Swapping side chains on a nanobody against a cyclophilin-like protein

The surface our nanobody covers is a patch of strands, loops and a little helix on a bacterial cyclophilin TM1367-like domain-containing protein, where aromatic rings lie among small polar side chains. All structures and effects described here come from computation, not from experiment.

The target sequence: MRITITWPSGEAAAELRDTPSSRAVWDALPIESRAQTWGDEVYFDIGVDLELEPDAADVVDAGAVCYWPPGSALAIPFGPTPVSHGDECRLASAANVLGALDGDATALATLSSGDVIRVARAG

The starting nanobody: QVQLVESGGGLVQAGGSLRLSCAASGSIFSIYLVGWYRQAPGKERELVAAIFLNVNFPYYADSVKGRFTISRDNAKNTVYLQMNSLKPEDTAVYYCAAGVDGSRPDYWGQGTQVTVSS

Co-folded model of the target and the binder:
């Protein structure tokens, strides 16, 4: 499942794994939301309520597209957060790992809190 | 402009409790994250606890999980840090900090000393 993510100053594409959370998110697309930042992480409410999956993690690779239950949100770290040890991407709590961005996740660094962010199915 | 005023620090015996308060005033509507940081002599400042105000979600550092609780009183624009089962290792100056995002806090309080004696 391929998705596109767009914001005023940039765009990214991602591949989602075939998981229950990924399918639920896919079925809800397109989504428009407002982004928030937390260190080198972007997160935004998507209005989809999901439970943690058995392989949920709180330390992930840069560019991992995650679902974070406390905010009903997608969360995408691209570098350290305020709670990271060293260069790791550490989320505030465990999240479902849905997939990963293509290429260099630091494209997300152009995004500011309050930016409109859109997620849609790619072609 | 946002001003943050901490209170509630002091001297306490190990195993004891303290409650810190962080009262916020000014242009507070854009604040989404409030955190408590601490700095012991000769150490780097570290995040101890935070509350994501937009989702009412608390975060705790591993060293304080189960002992510290962050909470808020929206009517008073105040965030609290309840510190239970205090240890000498918790001795530090505690700072309240607030921001629009979590990259770096935009606003800091002056700090309050917490000293835990054995």
């Amino acid at each position: 499942m391929r998705i596109t993510i767009t914001w005023p100053s940039g765009e990214a594409a991602a591949e989602l794994r075939d998981t229950p959370s990924s399918r639920a998110v896919w079925d809800a697309l397109p989504i428009e939301s407002r982004a928030q930042t937390w260190g080198d992480e972007v997160y935004f409410d998507i209005g989809v309520d999901l439970e943690l999956e058995p392989d949920a993690a709180d330390v992930v690779d840069a560019g991992a597209v995650c679902y974070w239950p406390p905010g009903s949100a997608l969360a995408i770290p691209f570098g350290p957060t305020p709670v990271s040890h060293g260069d790791e991407c550490r989320l505030a709590s465990a999240a479902n790992v849905l997939g990963a961005l293509d290429g260099d996740a630091t494209a997300l660094a152009t995004l500011s809190s309050g930016d409109v962010i859109r997620v849609a199915r790619a072609g | 402009q946002v001003q943050l005023v901490e209170s509630g620090g002091g001297l306490v015996q190990a195993g004891g409790s303290l409650r810190l308060s962080c009262a916020a005033s000014g242009s507070i509507f854009s604040i989404y994250l409030v955190g408590w940081y601490r700095q012991a002599p000769g150490k780097e400042r570290e995040l101890v606890a935070a509350i994501f105000l937009n989702v009412n979600f608390p975060y705790y550092a591993d060293s304080v999980k189960g002992r510290f609780t962050i909470s808020r009183d929206n009517a008073k624009n105040t965030v609290y840090l309840q510190m239970n089962s205090l240890k000498p290792e918790d001795t530090a100056v505690y700072y309240c900090a607030a921001g629009v995002d979590g990259s770096r806090p935009d606003y800091w309080g002056q700090g309050t000393q917490v000293t835990v004696s054995s």

Residues are numbered sequentially along each chain, not by an antibody scheme. The nanobody faces the target with its three binding loops, CDR1, CDR2 and CDR3. Each mutant is built from the best design so far and compared with it, and its swaps carry forward only if it does better.

Is swapping phenylalanine 52 to tyrosine and asparagine 54 to phenylalanine neutral for binding? Both are in CDR2, where Phe52 rests against the target's Trp38, Tyr43 and Ala92, and Asn54 grazes its Gln36 and Tyr43. No, the pair is predicted to be detrimental. The mutant has no reliable pose to inspect. An added hydroxyl or an added ring may crowd the site, but we cannot tell which.

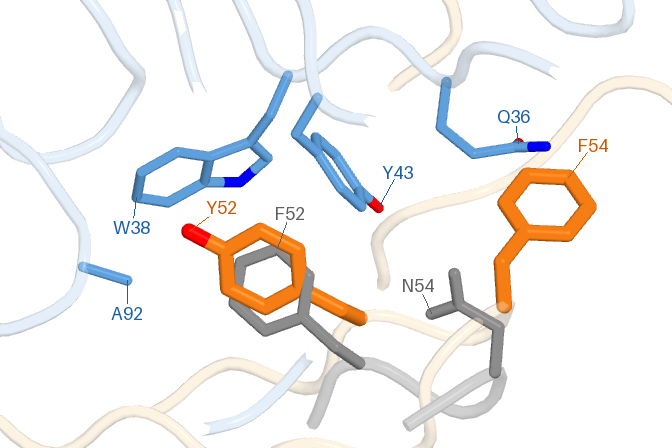
Phenylalanine 52 to tyrosine and asparagine 54 to phenylalanine near the target's Gln36, Trp38, Tyr43 and Ala92, with old side chains gray, new ones orange and target residues blue. Here and below, any dashes link polar atoms that lie close in one sampled model; some don't hold up in repeat predictions, and the text doesn't count them.

Does tyrosine 59 to arginine help or harm? This CDR2 ring lies on the target's Val83 and Ala92. The prediction is that it harms. No dependable placement emerges, though a flexible, charged side chain is plausibly a poor cover for two small hydrophobic residues.

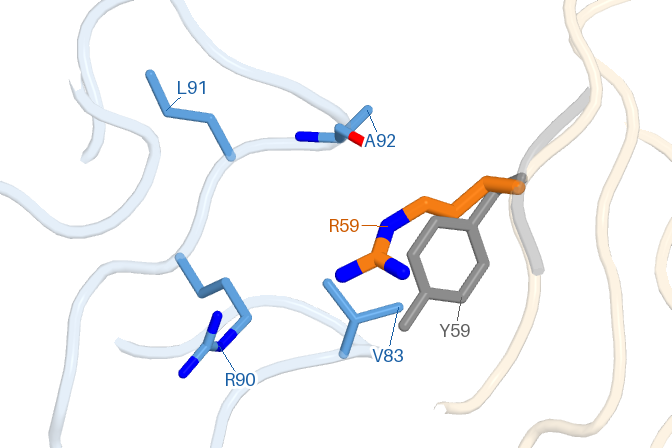
Tyrosine 59 to arginine beside the target's Val83, Arg90, Leu91 and Ala92.

Could phenylalanine 52 to tyrosine, together with tyrosine 59 to lysine, weaken the interaction? The original rings share the target's Ala92 and between them cover its Trp38, Tyr43 and Val83. Yes, weaker binding is expected, and the starting design stays. The pose is uncertain, and although both swaps bring polar groups to a largely hydrophobic surface, neither can be singled out.

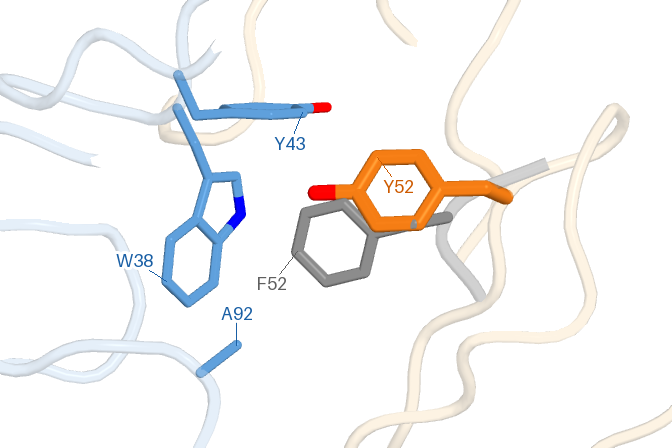
Phenylalanine 52 to tyrosine, with the mutant laid onto the earlier pose, near the target's Trp38, Tyr43 and Ala92.

Is it neutral to change asparagine 54 to lysine and valine 55 to alanine? Asn54 only brushes the target's Gln36 and Tyr43, while its CDR2 neighbor Val55 sits against the target's Trp68 and Gly71. No, the predicted benefit is large, and this becomes the best design so far. Lys54 forms a salt bridge with the target's Asp45, and Ala55 keeps the contact with Trp68. The nanobody's Phe52 now reaches Trp68 too, while its Tyr32 and Asp101 gain hydrogen bonds to the target's Thr37 and Gln36, respectively. The charge pair and the smaller side chain may together let the loops seat better, but their shares are unknown.

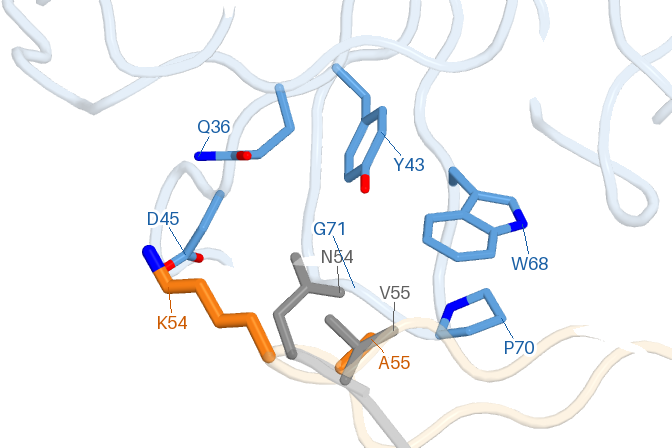
Asparagine 54 to lysine and valine 55 to alanine among the target's Gln36, Tyr43, Asp45, Trp68 and Gly71.

Do tyrosine 32 to phenylalanine and leucine 33 to arginine help or harm? In CDR1, Tyr32 touches the target's Gln36 and Ser113 and hydrogen bonds to its Thr37, backbone included, while Leu33 leans on the target's Trp38. They harm predicted binding badly. With no trustworthy pose, we can only infer that losing a hydroxyl, putting a charge into a hydrophobic contact, or both, is costly.

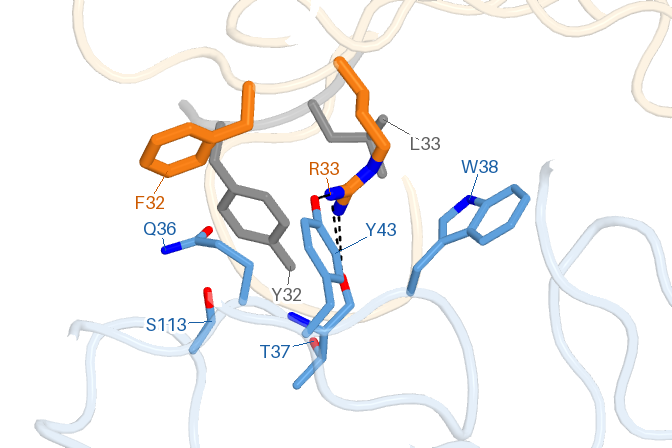
Tyrosine 32 to phenylalanine and leucine 33 to arginine near the target's Gln36, Thr37, Trp38 and Ser113.

Could leucine 33 to phenylalanine with alanine 55 to tyrosine loosen the complex? Each original residue meets a target tryptophan, Leu33 at Trp38 and Ala55 at Trp68. Yes, it is expected to loosen it greatly. The mutant cannot be placed with confidence. Aromatic rings often pair well with tryptophan, but they need room, which one or both sites may lack.

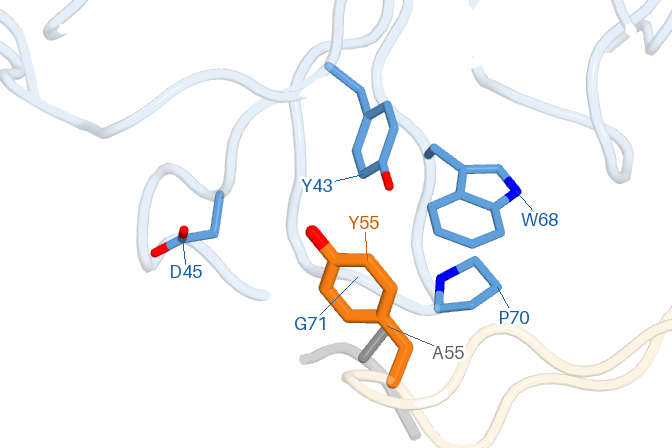
Alanine 55 to tyrosine near the target's Tyr43, Asp45, Trp68, Pro70 and Gly71.

Is valine 100 to alanine a neutral change? This CDR3 residue hydrogen bonds to the target's Ser113 through its backbone, which alanine also has. No, it is computed to be very detrimental. Ala100 only skims the target's Thr37 and Ser113. The nanobody's Asp101 gains bonds to Thr37 and the target's Gly39 backbone, but its Tyr32 loses its bonds to Thr37 and its contact with Ser113. The valine side chain probably helps position the loops.

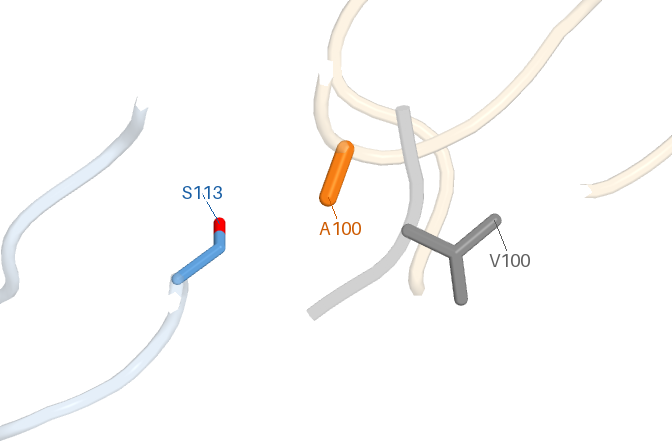
Valine 100 to alanine beside the target's Ser113.

Does it help or harm to swap phenylalanine 52 to glutamate and aspartate 101 to threonine? Phe52 nestles among the target's Trp38, Tyr43, Trp68 and Ala92. Asp101, in CDR3, lies against the target's Ser113 and Gly114 and hydrogen bonds to its Gln36 and the Gly114 backbone. It harms, with a large predicted loss and no settled pose. Burying a charge among aromatic rings is usually expensive, and threonine may not reproduce the aspartate's bonds, so either swap could be responsible.

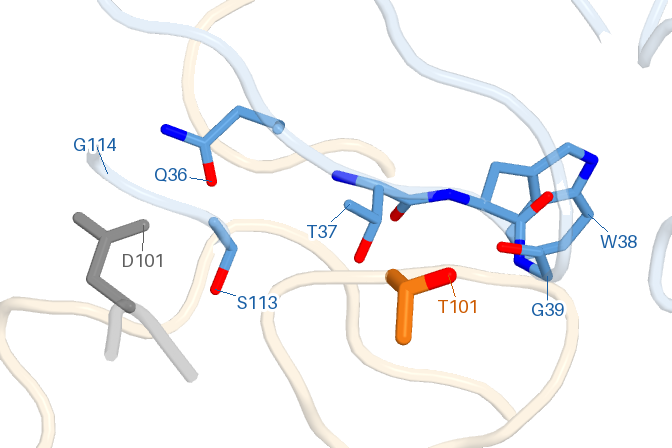
Aspartate 101 to threonine, with the mutant laid onto the earlier pose, near the target's Gln36, Thr37, Ser113 and Gly114.

Could alanine 55 to leucine plus arginine 104 to glutamine weaken binding? Ala55 contacts the target's Trp68, and Arg104 in CDR3 only just reaches the target's Leu111. Yes, binding is predicted to be far weaker. There is no reliable pose. Extra bulk at 55 is a reasonable suspect, although the lost charge at 104 cannot be ruled out.

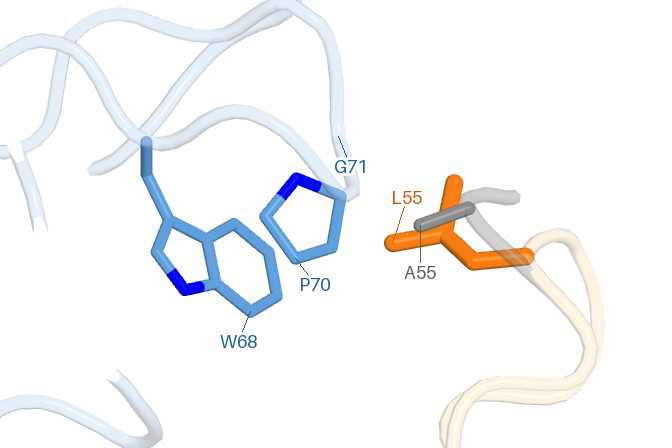
Alanine 55 to leucine near the target's Trp68, Pro70 and Gly71.

Is aspartate 101 to leucine, on its own, neutral? The aspartate bonds to the target's Gln36 and Gly114 backbone and rests against its Ser113 and Gly114. No, the modelled penalty is large. Leu101 touches only Ser113, and the nanobody's Val100 and Gly102 lose their backbone bonds to that serine. Leucine has a similar shape but no polar tip, which suggests that the aspartate's hydrogen bonds anchor this whole stretch of CDR3.

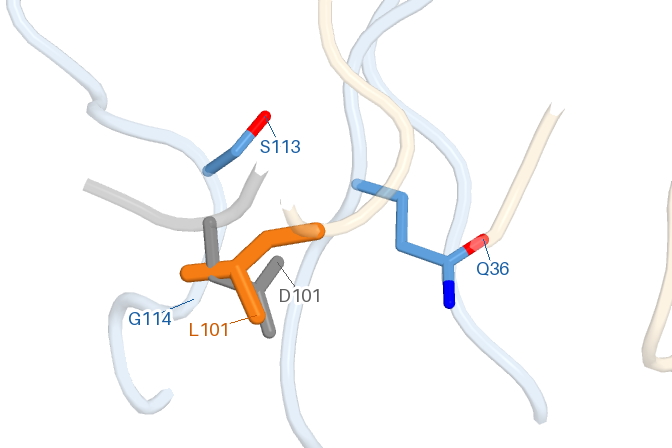
Aspartate 101 to leucine beside the target's Gln36, Ser113 and Gly114.

Do tyrosine 59 to aspartate and glycine 102 to phenylalanine help or harm? Tyr59 covers the target's Val83 and Ala92, and Gly102 in CDR3 uses its backbone to hydrogen bond with the target's Ser113. They are expected to do serious harm. No convincing pose is found. A charge again replaces the ring at 59, and a bulky residue at 102 may hinder the backbone's close approach, but the effects cannot be separated.

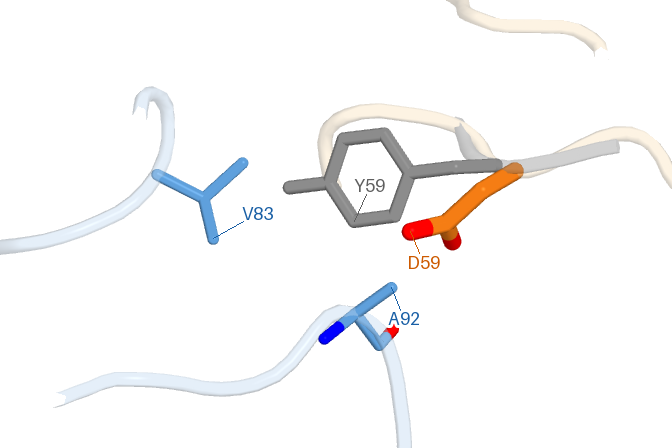
Tyrosine 59 to aspartate, with the mutant laid onto the earlier pose, near the target's Val83 and Ala92.

Could leucine 33 to isoleucine weaken the interaction? Leu33 sits against the target's Trp38, and isoleucine is the same atoms differently branched. Yes, the prediction is a sharp weakening. Ile33 still meets Trp38, but the nanobody's Tyr32 loses its bonds to the target's Thr37, and its Asp101 loses the bond to the target's Gln36. The new shape may nudge these neighbors out of line.

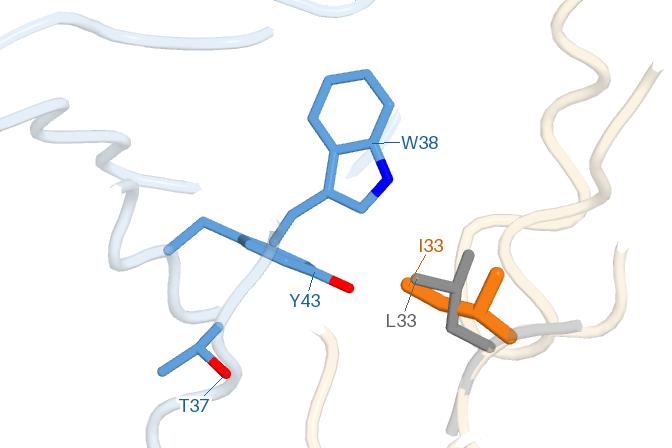
Leucine 33 to isoleucine near the target's Thr37, Trp38 and Tyr43.

Is leucine 33 to valine neutral, with one carbon fewer at that same contact with the target's Trp38? No, it is predicted to be beneficial, and Val33 joins Lys54 and Ala55 in the best design so far. Valine keeps the Trp38 contact, and the nanobody's Tyr32 now also lies snugly on the target's Thr37. Valine and isoleucine both branch next to the backbone, so branching alone cannot explain the results. More likely the space is tight, and isoleucine's extra carbon points where it does not fit.

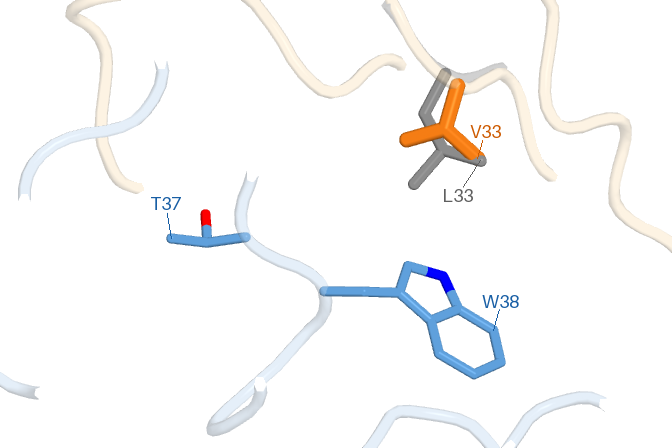
Leucine 33 to valine beside the target's Thr37 and Trp38.

Does arginine 104 to lysine help or harm? In the current design, Arg104 has only glancing contact with the target's Thr37 and Leu111. Neither, really, as predicted binding is about the same, and the arginine stays. Lys104 rests on the target's Ser112. This position seems peripheral enough for either long, positive side chain to serve.

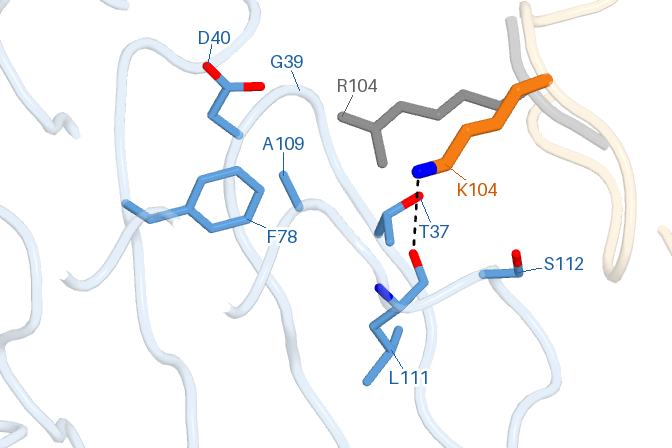
Arginine 104 to lysine near the target's Thr37, Leu111 and Ser112.

Could alanine 55 to proline with aspartate 101 to leucine weaken the hold? Ala55 touches the target's Trp68, while Asp101 engages its Gln36, Ser113 and Gly114. Yes, the expected loss is large. Pro55 reaches the target's Trp68, Pro70 and Gly71, and the nanobody's Leu47 meets the target's Pro82, but Leu101 hardly reaches Thr37 and Ser113. The Lys54 salt bridge goes, as do hydrogen bonds from the nanobody's Tyr32 and Val100. The added packing apparently cannot pay for these losses, though Leu101 was already damaging alone, so proline's part is unclear.

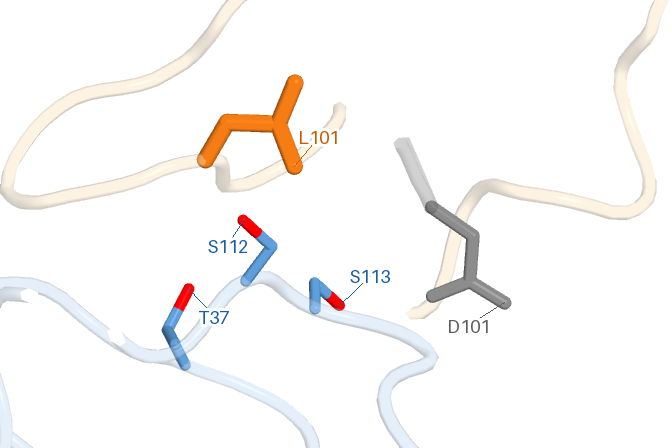
Aspartate 101 to leucine, with the old binder laid onto the new pose, near the target's Thr37, Ser112 and Ser113.

Is alanine 55 to asparagine neutral, given that the alanine touches only the target's Trp68? No, it is predicted to be strongly detrimental. Asn55 trades that contact for a hydrogen bond to the target's Pro70 backbone. Over in CDR3, Val100 loses its bond to the target's Ser113, and Asp101 lifts off Ser113 and Gly114. A larger residue at 55 may tilt the nanobody, so that one new bond comes at the cost of distant contacts.

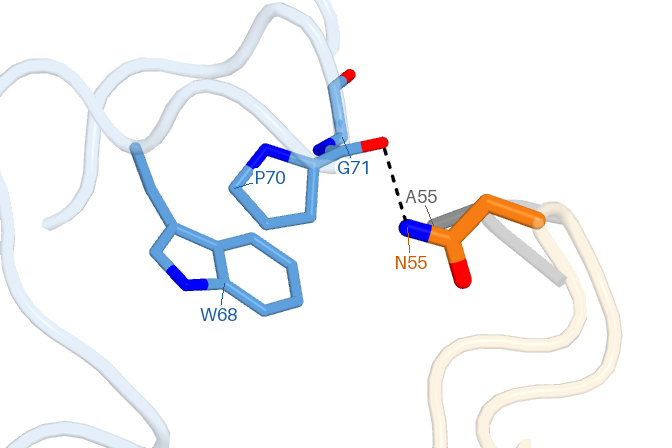
Alanine 55 to asparagine near the target's Trp68, Pro70 and Gly71.

Does aspartate 101 to leucine help or harm as a lone swap now that Val33 is present? The aspartate still bonds to the target's Gln36 and Gly114 backbone and lies against its Ser113. It harms predicted binding severely. Leu101 merely brushes Ser113, and the side-chain hydrogen bonds are gone. The better fit at 33 does not seem to relieve the need for a polar anchor here.

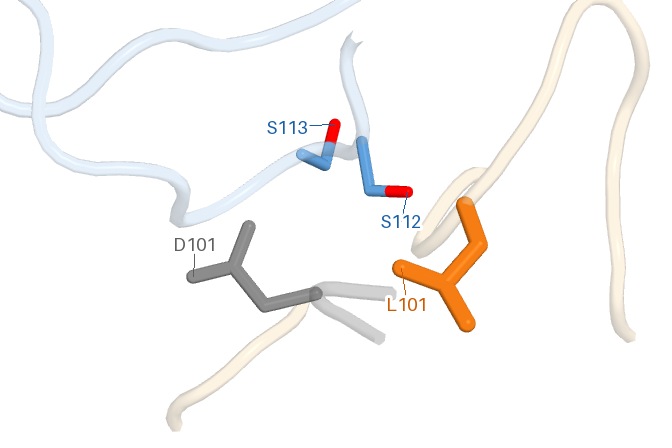
Aspartate 101 to leucine, with the old binder laid onto the new pose, near the target's Ser112 and Ser113.

The best design overall carries leucine 33 to valine, asparagine 54 to lysine and valine 55 to alanine. It is predicted to bind far better than the starting nanobody, and its interface is modelled with confidence.

Its sequence: QVQLVESGGGLVQAGGSLRLSCAASGSIFSIYVVGWYRQAPGKERELVAAIFLKANFPYYADSVKGRFTISRDNAKNTVYLQMNSLKPEDTAVYYCAAGVDGSRPDYWGQGTQVTVSS

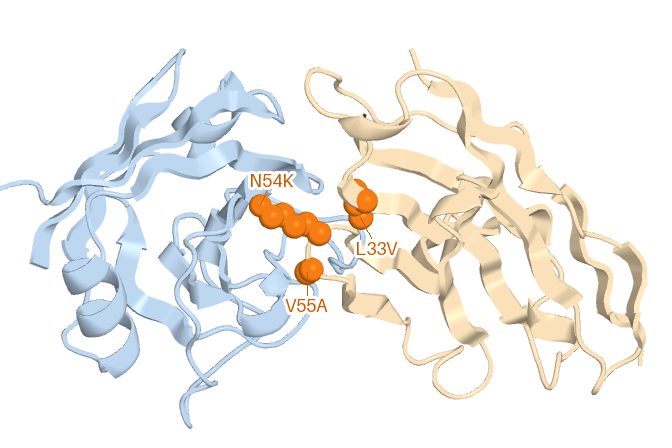
The final complex, with the target pale blue, the binder pale orange and the side chains that differ from the start as orange spheres.

So what does this target want from a binder? The predictions favor aromatic cover for its hydrophobic patch: the nanobody's Phe52 among Trp38, Tyr43, Trp68 and Ala92, its Tyr59 over Val83 and Ala92, and its Phe57, which was never varied, on Trp68, Pro70 and Ser93. They favor compact side chains against the target's two tryptophans, valine at 33 and alanine at 55, along with a lysine at 54 that can pair with the target's Asp45.

On the polar side, the predictions favor keeping the nanobody's Tyr32 bonded to the target's Thr37, its Asp101 bonded to Gln36 and Gly114, and its Val100 and Gly102 holding their backbones against Ser113. Position 104 accepts arginine or lysine. They argue against charges in place of the rings at 52 and 59, isoleucine or bulky residues at 33, enlarging 55, trimming 100 to alanine, and a hydrophobic replacement at 101. The evidence is firmest where a swap was made alone, and it shows that a new local contact is worth little if the other loops lose their hydrogen bonds.